The target is a bacterial toxin, or possibly one domain of it. Its binding site runs across a helical face with aromatic and aliphatic side chains and onto neighbouring strands, with charged residues at both ends.

Target sequence: MAKVIFRQEAINDLNDIWTYTYEKWSEKQADTYYATIKITCSGIGENPTIGKEYHGINRKLLGLTSGKHIIFYQQISNERIEIVRILHERMDLENQITY

Starting sequence of the 90-residue minibinder: NEEENKKFMKGVEIKVALLAFLIDMYVSQNLFNEEEWEDIQKNFAGLLDKLEEVKDNPKLYAEVKKLLERLQKKVDKLKKVYEKQLAEAQ

The two are predicted to dock like this:
């Protein structure tokens, strides 16, 4: 099991996701959606190879869908996974991710 | 006013939700990182400052206090996990 750490940009993405979901639907739905993302992040720690490769962005970047978002991550060591971004599936991904 | 109160409460709720998310992740990962623990304590202290900001508004104070009491339970759980890990590392 690898430790999942979050890049500051991914923390900012989490804040934006909660805020948007809260404003559009409700606090309860925002909390439920956070729980979905949390389960997906934990699953990445248990099996870091589960995500899809995003070779067009960079060779090490993996992405795993969680609801309407893709959790972008990379393995930085045998025991550490970094969540790089959490972006809506319809965003222009090449312009949003800095390697 | 009511609109300012709603904006304040929303700001607190966002911060509480993120901190709760991170605490749950750290607990599930059996965390030993002192820096991450210190960051949780600092952010929770910042939320207690928010509670003091509204001490003269009884309704808002009660609502914020209720959120922070629930979050405190998660902080206490993380503290126990951290202390157990330190003891086992010795």
């Amino acid at each position: 099991m690898a430790k999942v750490i979050f890049r500051q940009e991914a923390i900012n993405d989490l804040n934006d996701i909660w805020t948007y979901t809260y404003e559009k639907w409700s606090e309860k739905q925002a909390d439920t959606y956070y729980a979905t993302i949390k389960i997906t992040c934990s699953g990445i720690g248990e099996n870091p190879t589960i995500g899809k490769e995003y070779h067009g962005i960079n060779r090490k970047l993996l992405g795993l869908t969680s609801g309407k978002h893709i959790i972008f991550y990379q393995q930085i060591s045998n025991e550490r996974i970094e969540i790089v971004r959490i972006l809506h599936e319809r965003m222009d991904l090449e312009n949003q991710i800095t390697y | 006013n009511e609109e300012e109160n709603k904006k304040f409460m929303k700001g607190v709720e966002i911060k509480v939700a993120l901190l709760a998310f991170l605490i749950d992740m750290y607990v599930s990962q059996n965390l030993f990182n002192e820096e991450e623990w210190e960051d949780i304590q600092k952010n929770f202290a910042g939320l207690l400052d928010k509670l003091e900001e509204v001490k003269d508004n009884p309704k808002l104070y009660a609502e914020v206090k209720k959120l922070l009491e629930r979050l405190q339970k998660k902080v206490d759980k993380l503290k126990k996990v951290y202390e157990k890990q330190l003891a086992e590392a010795q």

Every structure and binding effect here is computed, and none is measured. The binder lays its first helix along the site, while the following loop and the start of its second helix approach the strands. Each mutant is made from, and compared with, the working design, meaning the best so far.

## E13K

The binder's Glu13, in the first helix, rests on target Trp18 and hydrogen-bonds to Tyr22, close to Glu27. Does E13K enhance predicted binding?

Yes, it does, and the change enters the working design. Lys13 lies against all three target residues and forms a salt bridge with Glu27. The gain probably comes from turning repulsion between two acids into attraction.

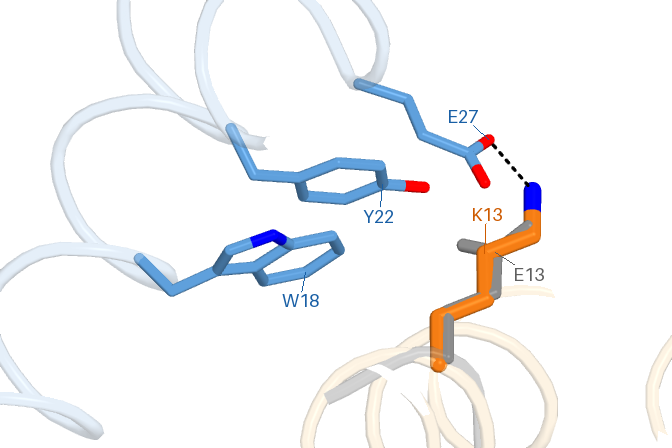
E13K with target Trp18, Tyr22 and Glu27; the old side chain is gray, the new one orange and the target's residues blue. Here and below, any dashes link polar atoms that lie close in one sampled model; a bond that most other predictions lack is treated as absent in the text.

## L18I and F21S

Midway along that helix, Leu18 touches target Ile11 and Leu14, and Phe21 sits among target Phe6, Leu14, Tyr34, Ile37 and Lys38. Does L18I with F21S at least match the working design?

No, it is predicted to fall far short. The binder shifts: Ile18 meets target Asn15, and Ser21 hydrogen-bonds to target Asn15 and Tyr34. Emptying a hydrophobic pocket is a plausible cause, though the two changes cannot be separated.

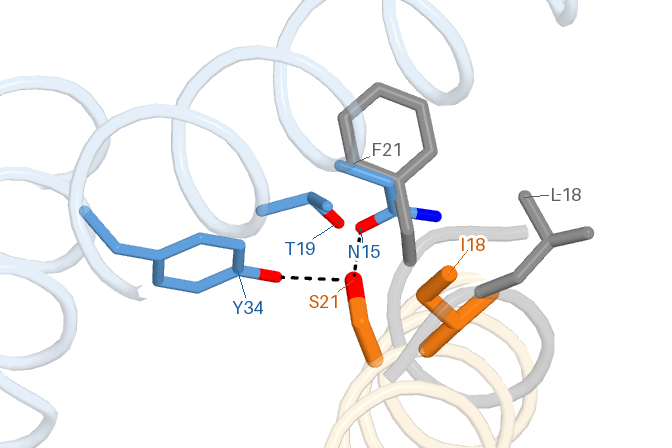
L18I and F21S with target Asn15, Thr19 and Tyr34, the old binder overlaid on the new pose.

## F32V

Phe32, in the binder's loop, only grazes target Lys3. Does F32V make the binder stickier?

No, it is predicted to be less sticky. Val32 has no lasting target contact, and binder Glu36 loses its salt bridge to target Lys3, while a few contacts form elsewhere. These differences do not clearly explain the decline.

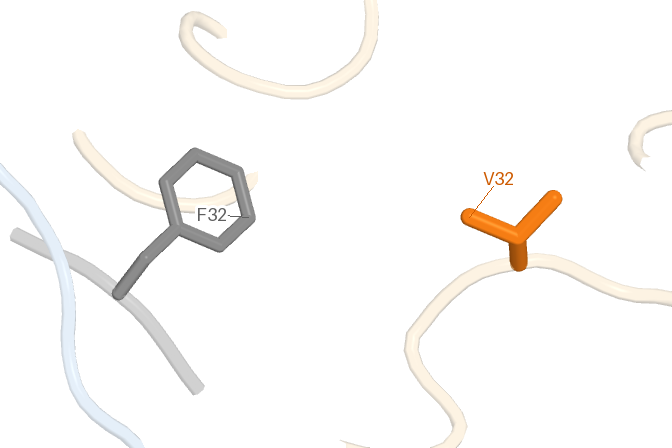
F32V, the old binder overlaid on the new pose, with no target residue near enough to draw.

## A17I

Ala17, in the binder's first helix, lies against target Trp18 and Tyr34. How would binding shift with A17I?

It is expected to weaken sharply. Ile17 touches the same two rings, but binder Ile14 loses contact with target Thr19. A branched side chain probably props the helix away where a methyl group lets it sit close.

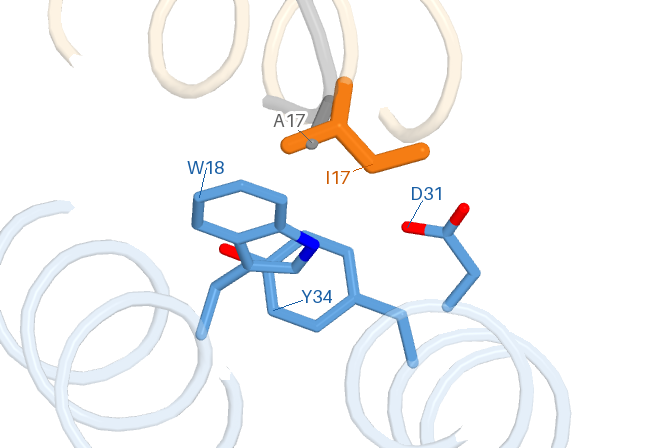
A17I with target Trp18, Asp31 and Tyr34.

## K10Y and F21L

In the binder's first helix, Lys10 touches target Tyr22 and pairs with Glu23, while binder Phe21 fills the hydrophobic pocket. Is K10Y with F21L affinity-enhancing, affinity-reducing or neutral?

The pair is predicted to be strongly affinity-reducing. No reliable bound arrangement emerges, so new contacts cannot be described. Losing the salt bridge, the aromatic ring or both may be responsible.

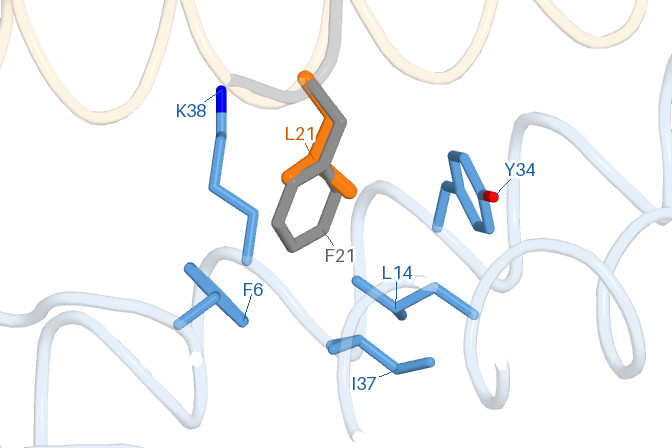
F21L with target Phe6, Leu14, Tyr34, Ile37 and Lys38.

## L18F and E36Y

The binder's Leu18 contacts target Ile11 and Leu14, and its second-helix Glu36 forms a salt bridge with target Lys3. Does L18F with E36Y enhance binding?

No, it greatly reduces predicted binding. Phe18 keeps target Ile11 but trades Leu14 for Asn15, and Tyr36 leans on target Ile5. A rigid ring may fit poorly in leucine's place, although neither change is tested alone.

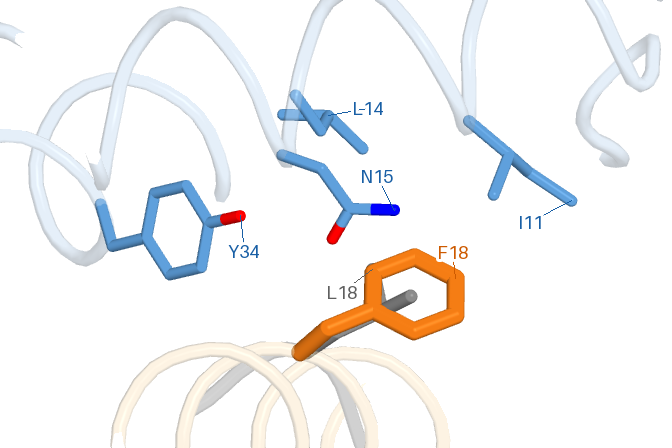
L18F with target Ile11, Leu14, Asn15 and Tyr34.

## E36Q

E36Q removes the charge through which binder Glu36 pairs with target Lys3. Is this mutant at least as good as the working design?

Yes, it is predicted to match it, though the change is not kept. Gln36 just brushes target Ile5, while binder Gln29 and Leu31 gain contacts with target Lys3. The salt bridge appears dispensable.

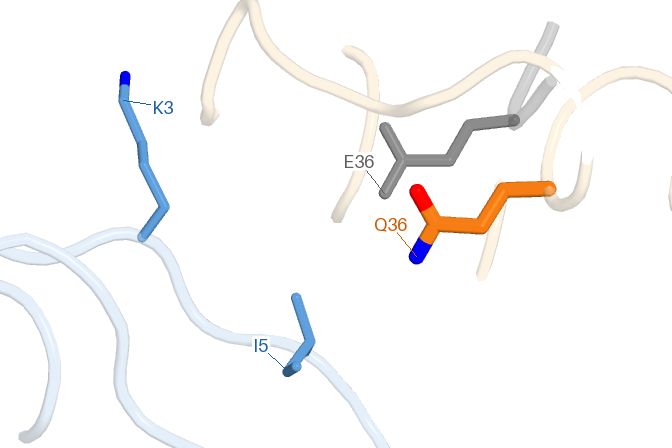
E36Q with target Lys3 and Ile5.

## A17I and Q29W

Binder Ala17 sits against target Trp18 and Tyr34. Late in the same helix, Gln29 touches target Lys3 and Val4, hydrogen-bonding to the latter's backbone. Do A17I and Q29W make the binder stickier?

No, it is modelled as far less sticky. Trp29 meets target Met1, Val4 and Ser42 without that hydrogen bond. Ile17 keeps both rings, but binder Ile14 again leaves target Thr19. A17I alone is very costly, so the effect of Q29W is unclear.

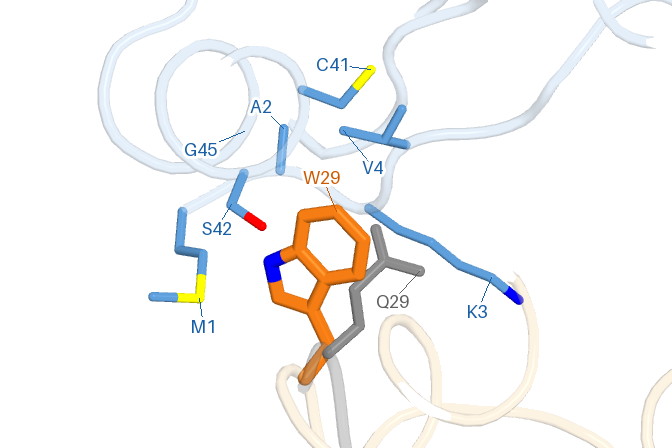
Q29W with target Met1, Val4, Ser42 and their neighbours.

## M25F

Met25, in the binder's first helix, nestles among target Val4, Phe6, Lys38 and Cys41. How would binding shift with M25F?

It is predicted to weaken. Phe25 keeps those partners and adds target Ser42, while contacts elsewhere rearrange and binder Glu36 loses its salt bridge. The stiff ring may suit this space less well than flexible methionine, despite touching more.

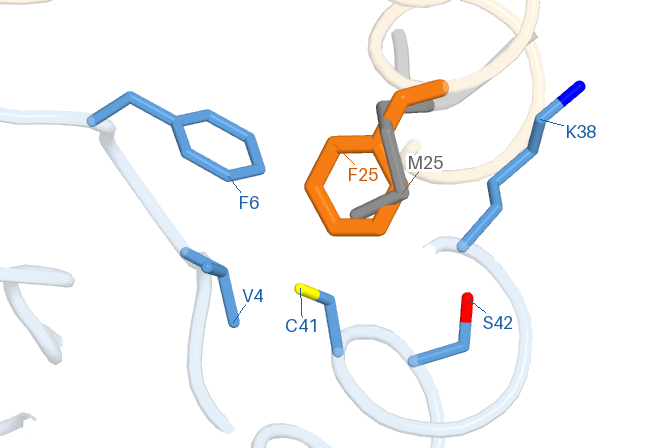
M25F with target Val4, Phe6, Lys38, Cys41 and Ser42.

## E36H

E36H replaces the binder glutamate that pairs with target Lys3. Does it count as enhancing, reducing or neutral for affinity?

It is computed to be neutral and is not kept. His36 makes no persistent target contact, and binder Gln29 and Leu31 again gain contacts with target Lys3, perhaps offsetting the missing charge.

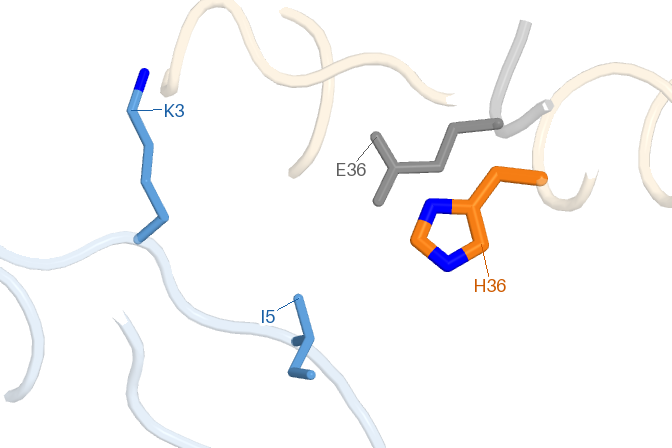
E36H with target Lys3 and Ile5.

## I14A and L31D

The binder's first-helix Ile14 rests on target Trp18 and Thr19, and its loop residue Leu31 scarcely reaches target Lys3. Does I14A with L31D enhance binding?

Yes, predicted binding improves, and both changes join E13K in the working design. Ala14 keeps target Trp18, Asp31 lies against target Lys3 and forms a salt bridge with Arg80, and binder Lys10 settles onto target Thr19 and Glu23. The new charge pair, a closer-fitting helix or both could explain the gain.

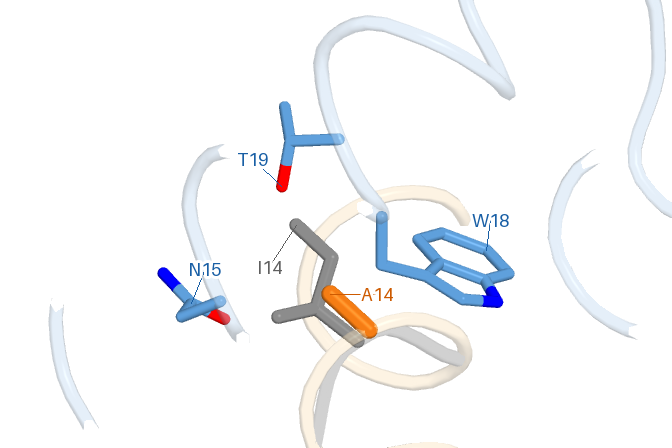
I14A with target Asn15, Trp18 and Thr19.

## N33S

Asn33, in the binder's loop, makes only glancing contact with target Lys3. Does N33S meet the bar set by the new working design?

Yes, it matches it in the prediction, without replacing it. Ser33 is similarly peripheral, which probably explains the tolerance, although binder Lys13 loses contact with target Tyr22.

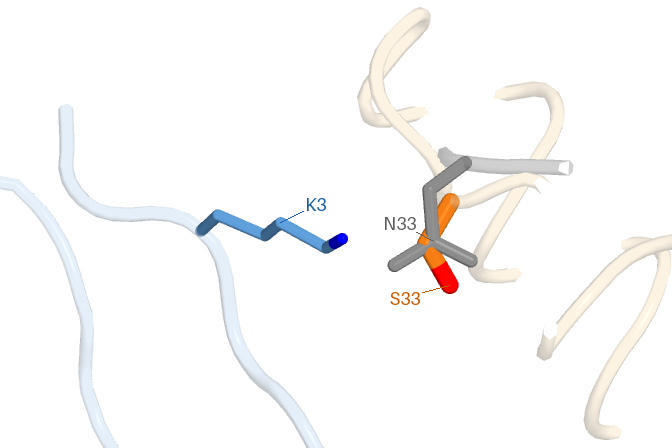
N33S with target Lys3.

## A14W and F21V

Binder Ala14 touches target Trp18, and binder Phe21 occupies the pocket between target Phe6 and Tyr34. Do A14W and F21V make the binder stickier?

No, it is expected to be much less sticky. The binder cannot be placed on the target with confidence. Tryptophan may crowd the helix and valine may underfill the pocket, but their shares are unknown.

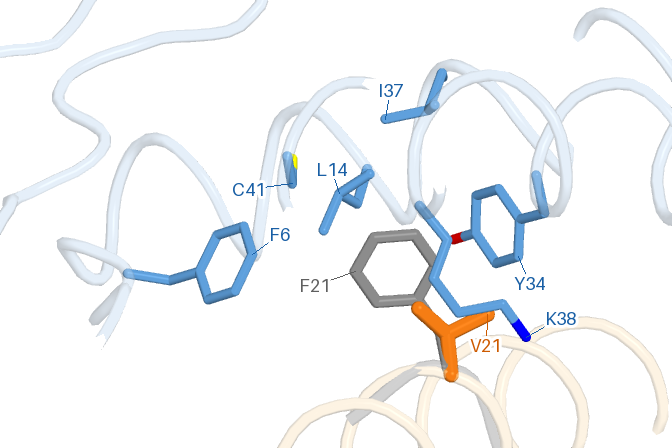
F21V, overlaid on the earlier design's pose, with target Phe6, Leu14, Tyr34, Ile37, Lys38 and Cys41.

## K10I

Binder Lys10 now lies along target Thr19, Tyr22 and Glu23, forming a salt bridge with the last. How would binding shift with K10I?

The prediction is that it would hardly move, and lysine stays. Ile10 touches only target Tyr22. A salt bridge at this edge may be worth little, or hydrophobic contact with the ring may compensate.

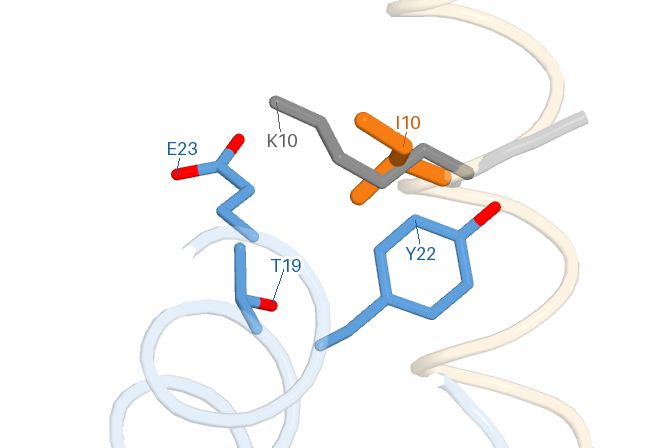
K10I with target Thr19, Tyr22 and Glu23.

## Q29E

Binder Gln29 contacts target Lys3 and Val4 and hydrogen-bonds to the Val4 backbone. How should the effect of Q29E on affinity be classed?

It is predicted to be neutral and is not adopted. Glu29 preserves those contacts and adds a salt bridge to target Lys3, while binder Leu18 loses target Ile11. The cost of drawing charges out of water may cancel their attraction.

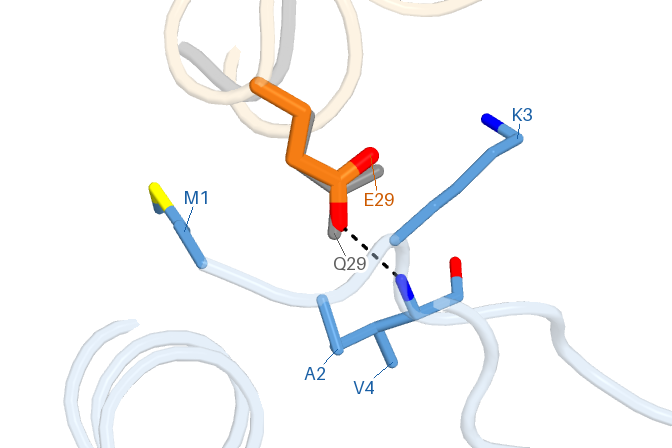
Q29E with target Met1, Ala2, Lys3 and Val4.

## M25I and D31W

Binder Met25 touches target Val4, Phe6, Lys38 and Cys41, and binder Asp31 touches target Lys3 and pairs with Arg80. Does M25I with D31W enhance binding?

No, predicted binding is essentially unaltered, and neither change is kept. Ile25 retains only target Phe6 and Lys38, while Trp31 spreads over target Lys3, Ile5 and Arg80. Its broad surface may offset the lost packing and the salt bridges missing at binder positions 31 and 36.

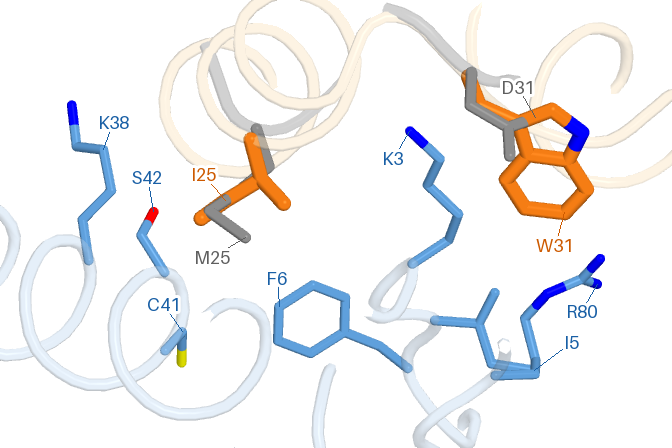
M25I and D31W with target Lys3, Ile5, Phe6, Lys38, Cys41, Ser42 and Arg80.

## F21W

Binder Phe21 is surrounded by target Phe6, Leu14, Tyr34, Ile37 and Lys38. Is F21W at least as good as the working design?

Yes, it is modelled as about equal, and phenylalanine remains. Trp21 keeps those partners, reaches target Cys41 and hydrogen-bonds to the Tyr34 backbone. Binder Lys13, Asp24 and Met25 each give up a contact, so the larger ring may fit at some cost elsewhere.

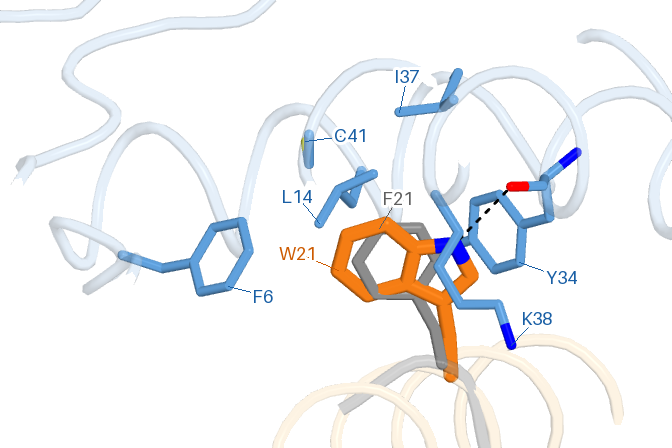
F21W with target Phe6, Leu14, Tyr34, Ile37, Lys38 and Cys41.

## K66R

Lys66, in the binder's third helix, has no sustained contact with the target. Does K66R make the binder stickier?

No, it is predicted to be about equally sticky, and the change is dropped. Arg66 keeps the charge and also stays off the target, which likely explains the result.

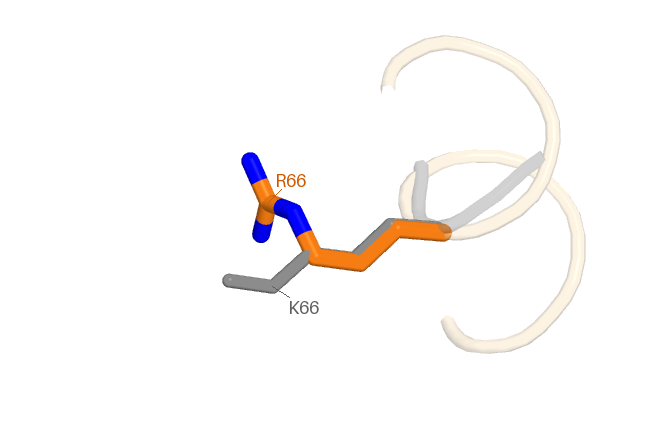
K66R, with no target residue near enough to draw.

## D31E and F32D

In the binder's loop, Asp31 touches target Lys3 and pairs with Arg80, while binder Phe32 skims that lysine. How would binding shift with D31E and F32D?

No real shift is predicted, and the working design stands. Glu31 keeps target Lys3 but loses Arg80, and Asp32 makes a backbone hydrogen bond to target Lys3 that may compensate. In this pairing, the loop seems to manage without its aromatic ring.

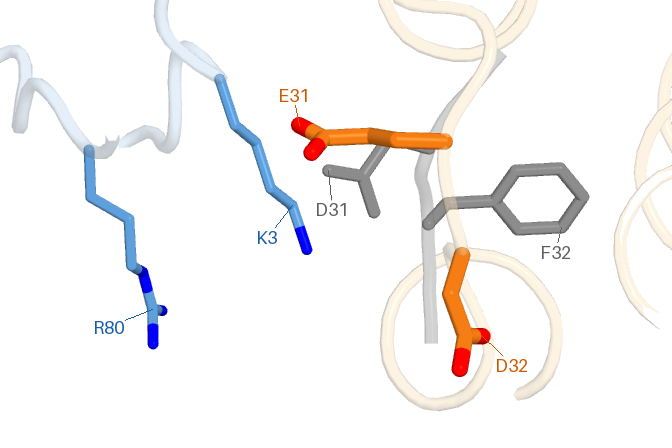
D31E and F32D with target Lys3 and Arg80.

## The final design

The best design overall carries E13K, I14A and L31D. It is predicted to bind far better than the start, and its interface is modelled with confidence.

Final sequence: NEEENKKFMKGVKAKVALLAFLIDMYVSQNDFNEEEWEDIQKNFAGLLDKLEEVKDNPKLYAEVKKLLERLQKKVDKLKKVYEKQLAEAQ

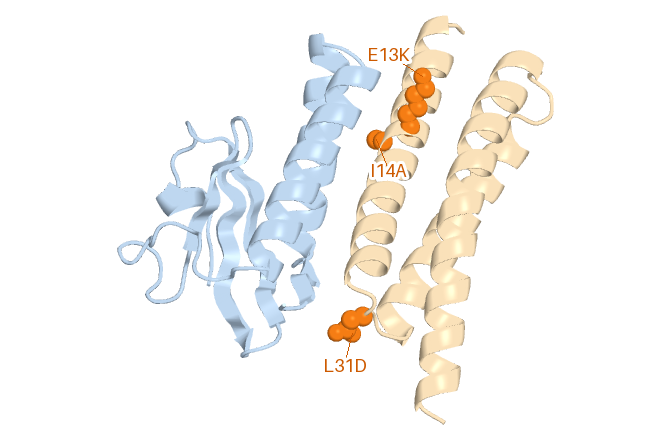
The final complex, with the target pale blue, the binder pale orange and side chains that differ from the start as orange spheres.

## What does this target want from a binder?

The predictions favor a close-lying helix with a large aromatic, phenylalanine or tryptophan, at binder position 21. Beside it they favor leucine at 18 and methionine at 25, and facing target Trp18 they favor alanine at 17. Position 13 does better with a positive charge opposite target Glu27. Alanine at 14 and aspartate at 31, the latter reaching target Arg80, are favored as a pair.

Binder positions 10, 33 and 36 tolerate the single changes tried, and position 29 accepts glutamine or glutamate, both of which bond to the target's backbone. The predictions argue against bulk at 17, phenylalanine at 25 and valine at 32. Smaller side chains at 21, phenylalanine at 18 and tryptophan at 14 also look best avoided, though that evidence comes only from paired changes.